Student: The target is a WXG100 family type VII secretion target from Actinomycetes.

Target sequence: MALGLNGDELRKKSAQLSKFAADRAQHERRVAEIAGELTGTWTGTSGSAVQTALSNYLTQASDVRREEVDMSHLLSEAIAAYEGTDSDAAGSLAQSMNI

Starting minibinder: YKKRLRKYRKELKKARKEVEKILKSVEREEKEVEKDRDLFSKKEVRKIERIIRKDKKILRKLRKEIKKEEKNKKEEELQ

In silico complex, binder last:
């Protein structure tokens, strides 16, 4: 359970979320490149369908990446509070982040 | 005209390879979540797994459409 994590485990969780967000940002860049390269060359109904799928991916990835970054930052704040106070305070802060 | 078709096919192949790289990255993320499952609550794991499934679905569809277009253009070039 997330409430039982110590400071080292909270740091690992925060780092994992940051890594996921960074990976997602790279995926967004690659997809944007694909969209740009294909816009003028792959046309018609199938080209439009592919552009729609690329756009849907970018929208979903951006929303998730923002959430992952936000959670990672909030965990970093919880770690600072944890190391300055009892684990109950840090655990309560981590739970309030709805993760 | 046939040179343009070859260039277009190369662009499609490049795009497919990039999608495949992204799929591999998503599959690695899936394994990382499973490896460190204890760091996340059951609710968090379900949310992450749903996201990964959605990503893979979109990326697999993209790969399929690109591959289909590659095949169509290969056949067109051979005519």
């Amino acid at each position: 359970m997330a409430l039982g994590l110590n400071g080292d485990e909270l740091r690992k969780k925060s780092a994992q979320l940051s890594k996921f967000a960074a990976d997602r940002a790279q995926h967004e860049r690659r997809v944007a490149e694909i969209a740009g390269e294909l816009t003028g060359t792959w046309t018609g109904t199938s080209g439009s369908a592919v552009q729609t799928a690329l756009s849907n991916y970018l929208t979903q990835a951006s929303d998730v990446r923002r959430e992952e970054v936000d959670m990672s930052h909030l965990l970093s704040e919880a770690i600072a509070a944890y190391e300055g106070t009892d684990s109950d305070a840090a655990g309560s802060l981590a739970q309030s982040m709805n993760i | 005209y046939k040179k343009r078709l070859r260039k277009y096919r190369k662009e499609l192949k490049k795009a497919r390879k990039e999608v495949e790289k992204i799929l591999k990255s998503v599959e690695r993320e899936e394994k990382e979540v499973e490896k460190d499952r204890d760091l996340f609550s059951k609710k968090e794991v379900r949310k992450i797994e749903r996201i990964i499934r959605k990503d893979k679905k979109i990326l697999r569809k993209l790969r399929k459409e690109i591959k289909k277009e590659e095949k169509n253009k290969k056949e067109e070039e051979l005519q």

Tutor: Every structure and every shift in binding discussed here is a prediction, and none is a measurement.

Student: What happens with Tyr8Thr/Leu12Met in the binder?

Tutor: Both sit in the binder's first helix, where Tyr8 rests against target Thr41 and Trp42, and Leu12 also meets Trp42. The variant ranks worse than the parent sequence, our best design so far. Met12 still reaches Trp42, but Thr8 keeps only Thr41. Losing the aromatic ring may be the cost, though the two changes are not separated.

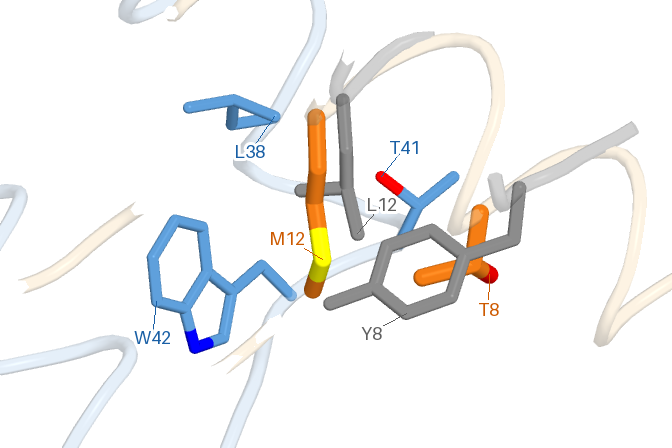
Tyr8Thr/Leu12Met, with old side chains gray, new ones orange, and target Leu38, Thr41 and Trp42 blue. Each close-up shows one of several predicted models, with close polar atoms joined by dashes; the text counts only contacts that most of the models share.

Student: What about Glu18Met, further along that helix?

Tutor: Glu18 forms a salt bridge with target Arg30 and touches Ile34. This variant is expected to be a far weaker binder. Methionine keeps the Ile34 contact but cannot pair with arginine's charge, which suggests that the salt bridge matters.

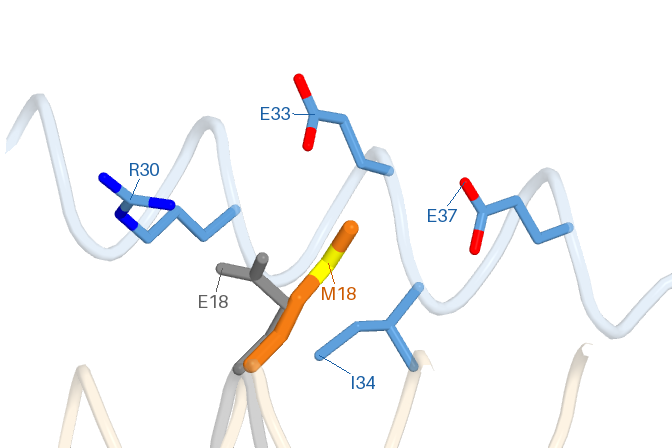
Glu18Met beside target Arg30, Glu33, Ile34 and Glu37.

Student: And Ile22Arg/Glu69Gln?

Tutor: Ile22 lies against target His27 and Arg30, while Glu69, in the second helix, meets target Trp42. The pair is inferior by the score. The binder shifts, Gln69 meets target Val50, and Arg22 sits against target His27 and Arg24. Repulsion between the arginines may contribute.

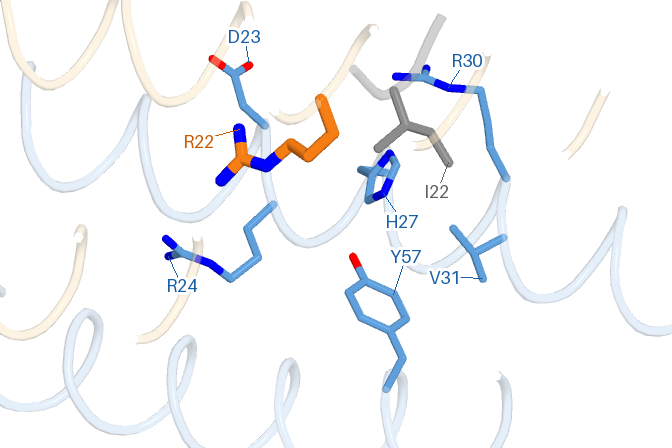
Ile22Arg among target Asp23, Arg24, His27 and Arg30.

Student: How does Asp36Ser/Glu69Tyr fare?

Tutor: Asp36, late in the first helix, has a salt bridge to target Lys12 and a hydrogen bond to Gln16, and Glu69 touches target Trp42. The variant ranks worse. In a shifted pose, Ser36 hydrogen-bonds to target Lys13, and Tyr69 spreads across target Thr41, Trp42 and their neighbors. Those contacts may not repay the lost charge pair.

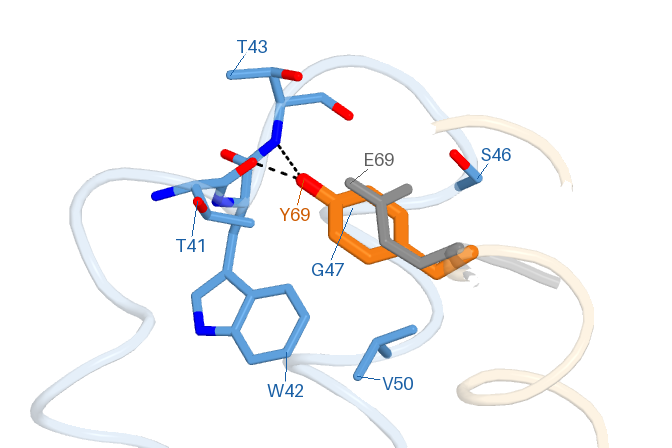
Glu69Tyr near target Thr41, Trp42, Ser46 and Val50, with the old binder laid onto the new pose.

Student: What does Lys54Glu do?

Tutor: Lys54, in the second helix, leans on target Gln60. The score is about level, so the parent sequence stays. Glu54 only grazes Gln60, suggesting that neither this contact nor the charge counts for much.

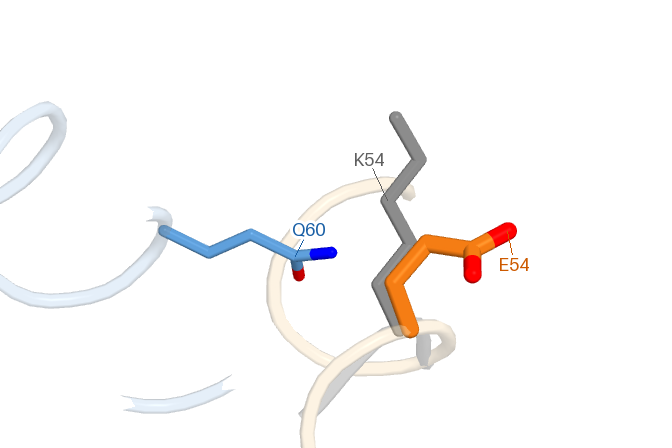
Lys54Glu beside target Gln60.

Student: And Glu44Asp/Lys47Arg?

Tutor: Early in the second helix, Glu44 pairs with target Lys13 and touches Ile99, while Lys47 pairs with target Glu67. A weaker binder is expected. Arg47 keeps its salt bridge, but Asp44 instead touches target Met71, and binder Asp36 loses its polar links. Aspartate may be too short for Lys13, although either change could be responsible.

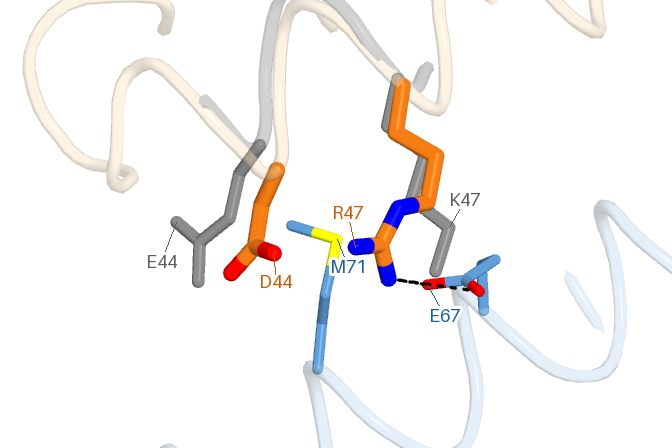
Glu44Asp/Lys47Arg near target Glu67 and Met71, with the old binder laid onto the new pose.

Student: What comes of Lys54Val/Asp55Trp?

Tutor: Lys54 touches target Gln60. Asp55 hydrogen-bonds to that glutamine, forms a salt bridge with target Arg24 and meets Tyr57. The variant ranks about the same and is not kept. Val54 has no lasting contact, while Trp55 lies against target Arg24, Tyr57, Ala61 and Val64. Broader packing perhaps balances the lost polar bonds.

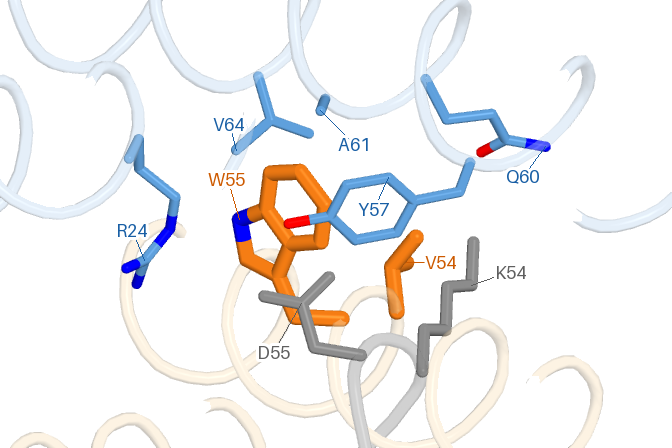
Lys54Val/Asp55Trp with target Arg24, Tyr57, Gln60, Ala61 and Val64.

Student: How about Leu39Trp/Phe40Gln?

Tutor: Leu39 ends the first helix against target Glu9, Lys12 and Lys13. Phe40, in the loop, covers target Lys13, Gln16 and Leu17. This variant is far inferior by the score. The binder cannot be placed reliably, so its new contacts are unknown. Enlarging one residue and making the other polar plausibly spoils a snug nonpolar fit.

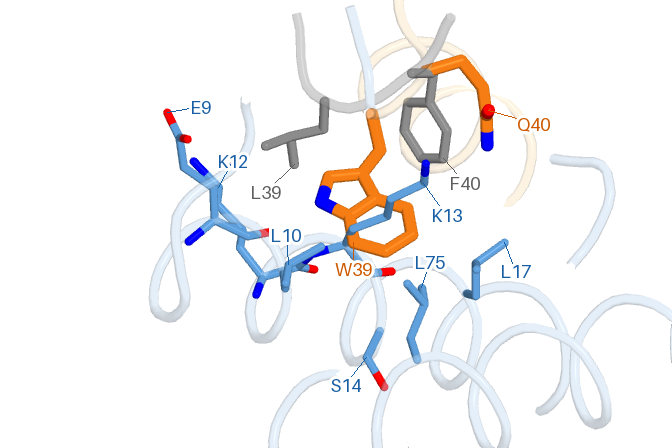
Leu39Trp/Phe40Gln laid onto the earlier pose, near target Glu9, Lys12, Lys13 and Leu17.

Student: And Ser41Val, next door?

Tutor: In the loop, Ser41 hydrogen-bonds to the backbone of target Ile99. The variant ranks far worse, and its position on the target is uncertain. Valine lacks the hydroxyl for that bond, and its branching might also strain the loop.

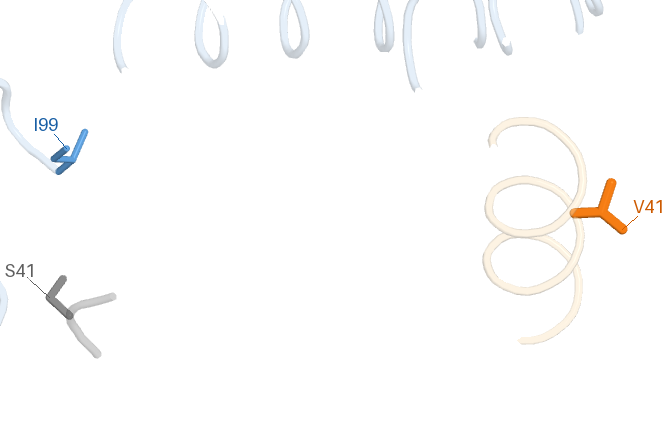
Ser41Val laid onto the earlier pose, beside target Ile99.

Student: What happens with Glu11Ile/Glu29Asn?

Tutor: Both are in the first helix. Glu11 hydrogen-bonds to target Thr41. Glu29 touches target Phe20 and pairs with Arg24, but also sits near the target's negative Glu68. The variant is expected to be a stronger binder and becomes the parent sequence. Ile11 nestles against target Glu37, Leu38 and Thr41, while Asn29 keeps Phe20 and hydrogen-bonds to target Lys19 and Asp23. Added nonpolar contact and relief of repulsion could both help, but neither change is tested alone.

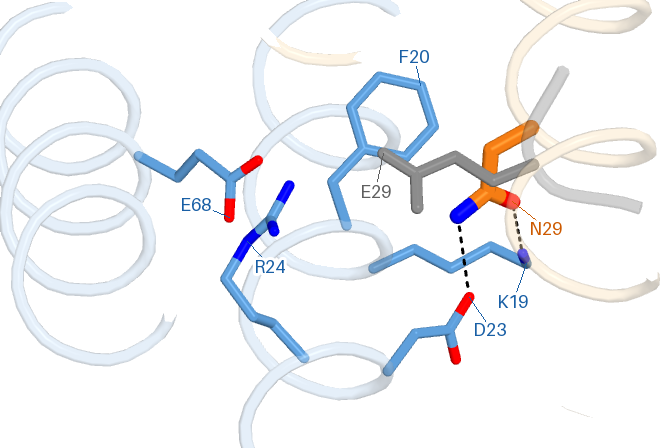
Glu29Asn among target Lys19, Phe20, Asp23, Arg24 and Glu68.

Student: What does Lys43Phe do on that background?

Tutor: Lys43, in the second helix, has no steady partner on the target. The ranking hardly moves, and the change is dropped. Phenylalanine finds no partner either, so this position probably contributes little.

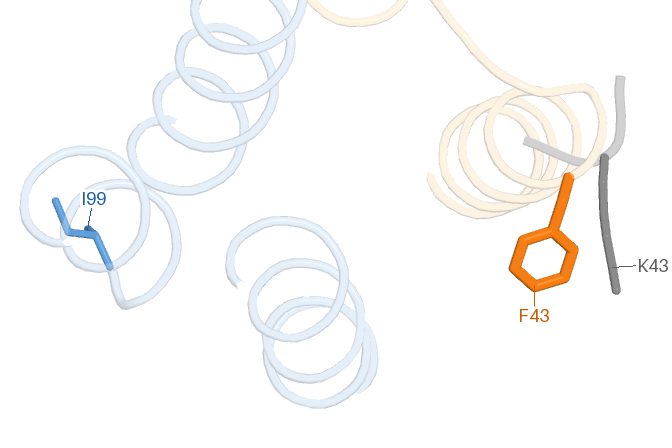
Lys43Phe with target Ile99.

Student: And Ala15Leu?

Tutor: Ala15, in the first helix, touches target Ile34. The variant is about equal by the score and is not adopted. Leucine also reaches target Leu54, but contacts elsewhere come and go, possibly cancelling any gain.

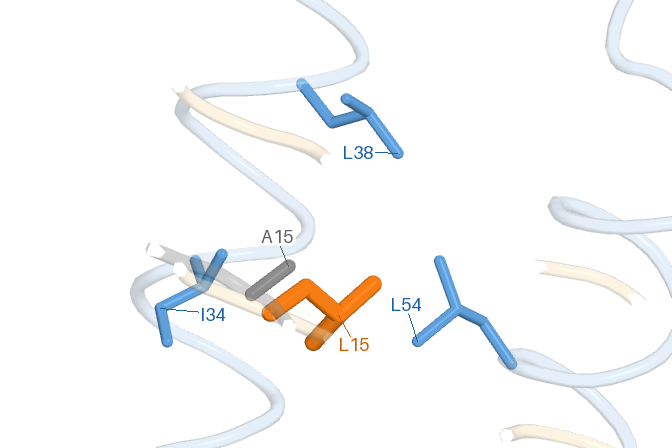
Ala15Leu near target Ile34, Leu38 and Leu54.

Student: How does Lys14Ser/Glu44Lys fare?

Tutor: Both old residues form salt bridges, Lys14 in the first helix with target Glu37, and Glu44 with target Lys13. A far weaker binder is expected. The pose shifts, Ser14 loses touch with the target, and Lys44 pairs with target Glu67 and Asp70. The original bridges may hold the binder in register in a way the new ones cannot.

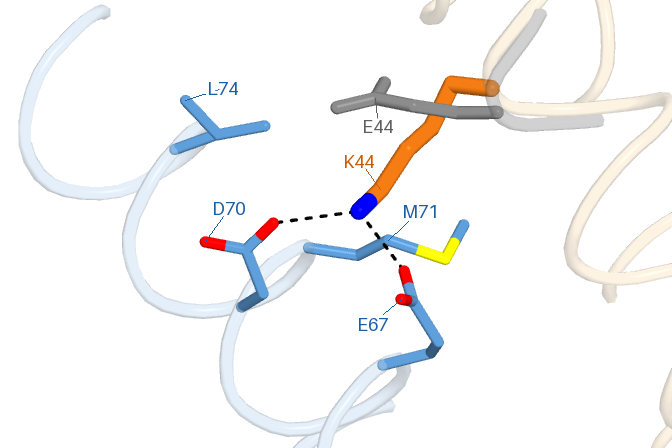
Glu44Lys near target Glu67, Asp70 and Met71, with the old binder laid onto the new pose.

Student: What about Ile22Ser?

Tutor: In this parent sequence, Ile22 rests on target His27. The variant ranks worse. Serine still touches His27, but binder Ser25 loses its hydrogen bond to that histidine. Together with the arginine variant, this suggests that position 22 prefers nonpolar bulk.

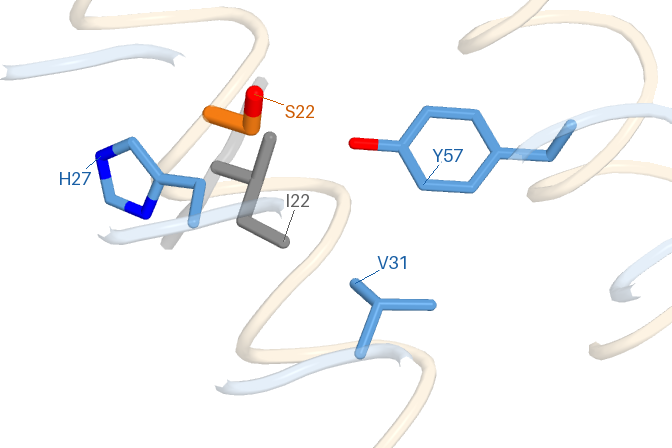
Ile22Ser near target His27, Val31 and Tyr57.

Student: And Ile58Leu?

Tutor: Ile58, midway along the second helix, contacts target Tyr57 and Gln60. The variant is superior by the score and becomes the parent sequence. Leucine keeps both contacts and adds target Asn56, while binder Ile48 gains target Phe20. Moving the side chain's branch outward probably improves the fit, and leucine also generally suits helices better.

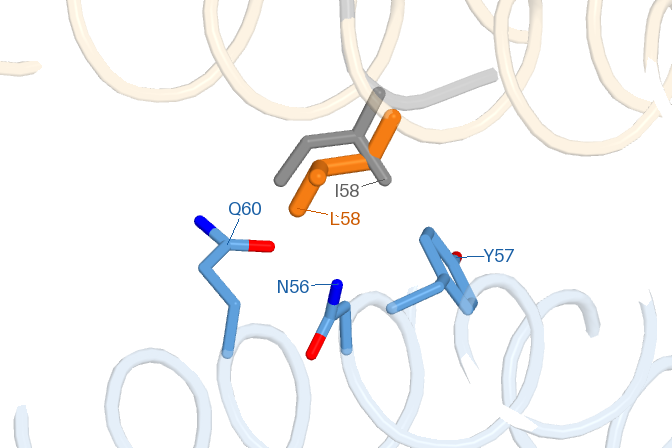
Ile58Leu beside target Asn56, Tyr57 and Gln60.

Student: What does Leu39Ala do?

Tutor: Leu39 still lies across target Glu9, Lys12 and Lys13. The variant ranks far worse. Ala39 offers only a backbone hydrogen bond to Lys13. Leucine likely covers the nonpolar stems of these charged side chains, which a methyl group cannot span.

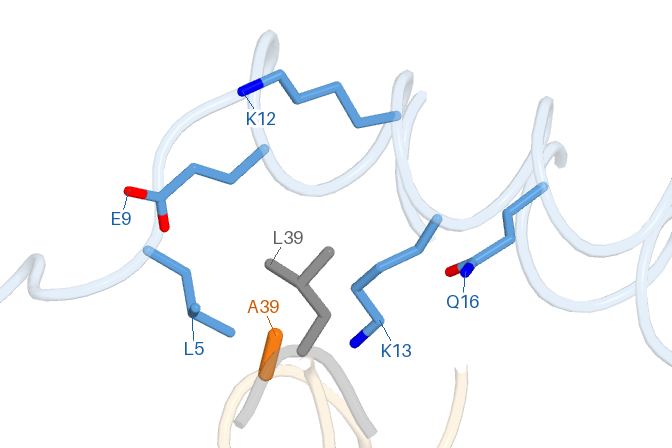
Leu39Ala near target Leu5, Glu9, Lys12, Lys13 and Gln16.

Student: And the combination Val26Asn/Leu39Ala?

Tutor: Val26, in the first helix, only brushes target His27, and Leu39 has the contacts just described. The pair is inferior to the parent sequence by the score. Asn26 hydrogen-bonds to target Arg24, and Ala39 touches only target Lys13. The drop is smaller than with Leu39Ala alone, so the new bond may compensate in part.

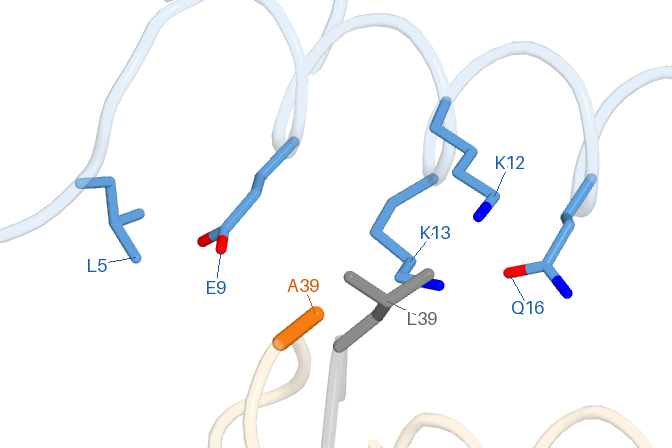
Leu39Ala in the Val26Asn/Leu39Ala variant, with target Glu9, Lys12 and Lys13.

Student: How about Glu34Lys/Leu39Ala?

Tutor: Glu34, in the first helix, makes no lasting target contact, while Leu39 covers its usual patch. The variant is expected to be a far weaker binder. Lys34 finds no partner and Ala39 reaches only target Lys13, so the missing leucine probably explains the result.

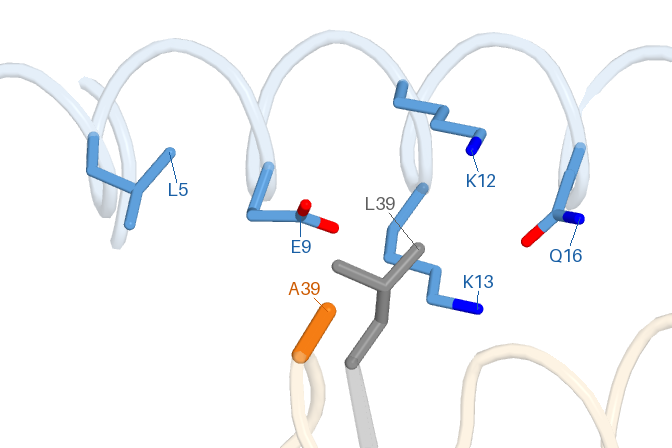
Leu39Ala in the Glu34Lys/Leu39Ala variant, with target Glu9, Lys12 and Lys13.

Student: Which design comes out best overall?

Tutor: The one carrying Glu11Ile/Glu29Asn/Ile58Leu. It ranks far better than the start, and its interface is predicted with confidence.

Final sequence: YKKRLRKYRKILKKARKEVEKILKSVERNEKEVEKDRDLFSKKEVRKIERIIRKDKKLLRKLRKEIKKEEKNKKEEELQ

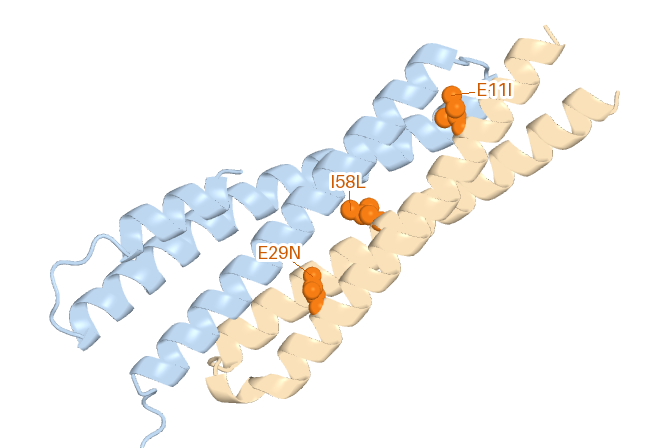
The final complex, with the target pale blue, the binder pale orange, and the side chains of Glu11Ile/Glu29Asn/Ile58Leu as orange spheres.

Student: So what does this target want from a binder?

Tutor: The predictions favor two helices with well-fitted nonpolar side chains, flanked by charge pairs. Single changes give the clearest evidence: leucine at binder position 39 across target Glu9, Lys12 and Lys13, isoleucine at 22 on target His27, leucine at 58 by target Tyr57, and an acid at 18 facing target Arg30. Serine is also favored over valine at loop position 41, although its bond to target Ile99 is not seen in the final design.

Paired changes give less certain support for isoleucine at 11 by target Leu38, neutral asparagine at 29 by target Lys19 and Asp23, aromatic rings at 8 and 40, and the salt bridges of binder Lys14, Asp36 and Glu44. Binder positions 15, 43 and 54 tolerate the changes tried.

The predictions argue against trimming the nonpolar anchors, breaking established charge pairs, or placing a positive charge beside target Arg24. Extra bulk is not enough either, since several larger side chains touch more of the target in variants that rank no better.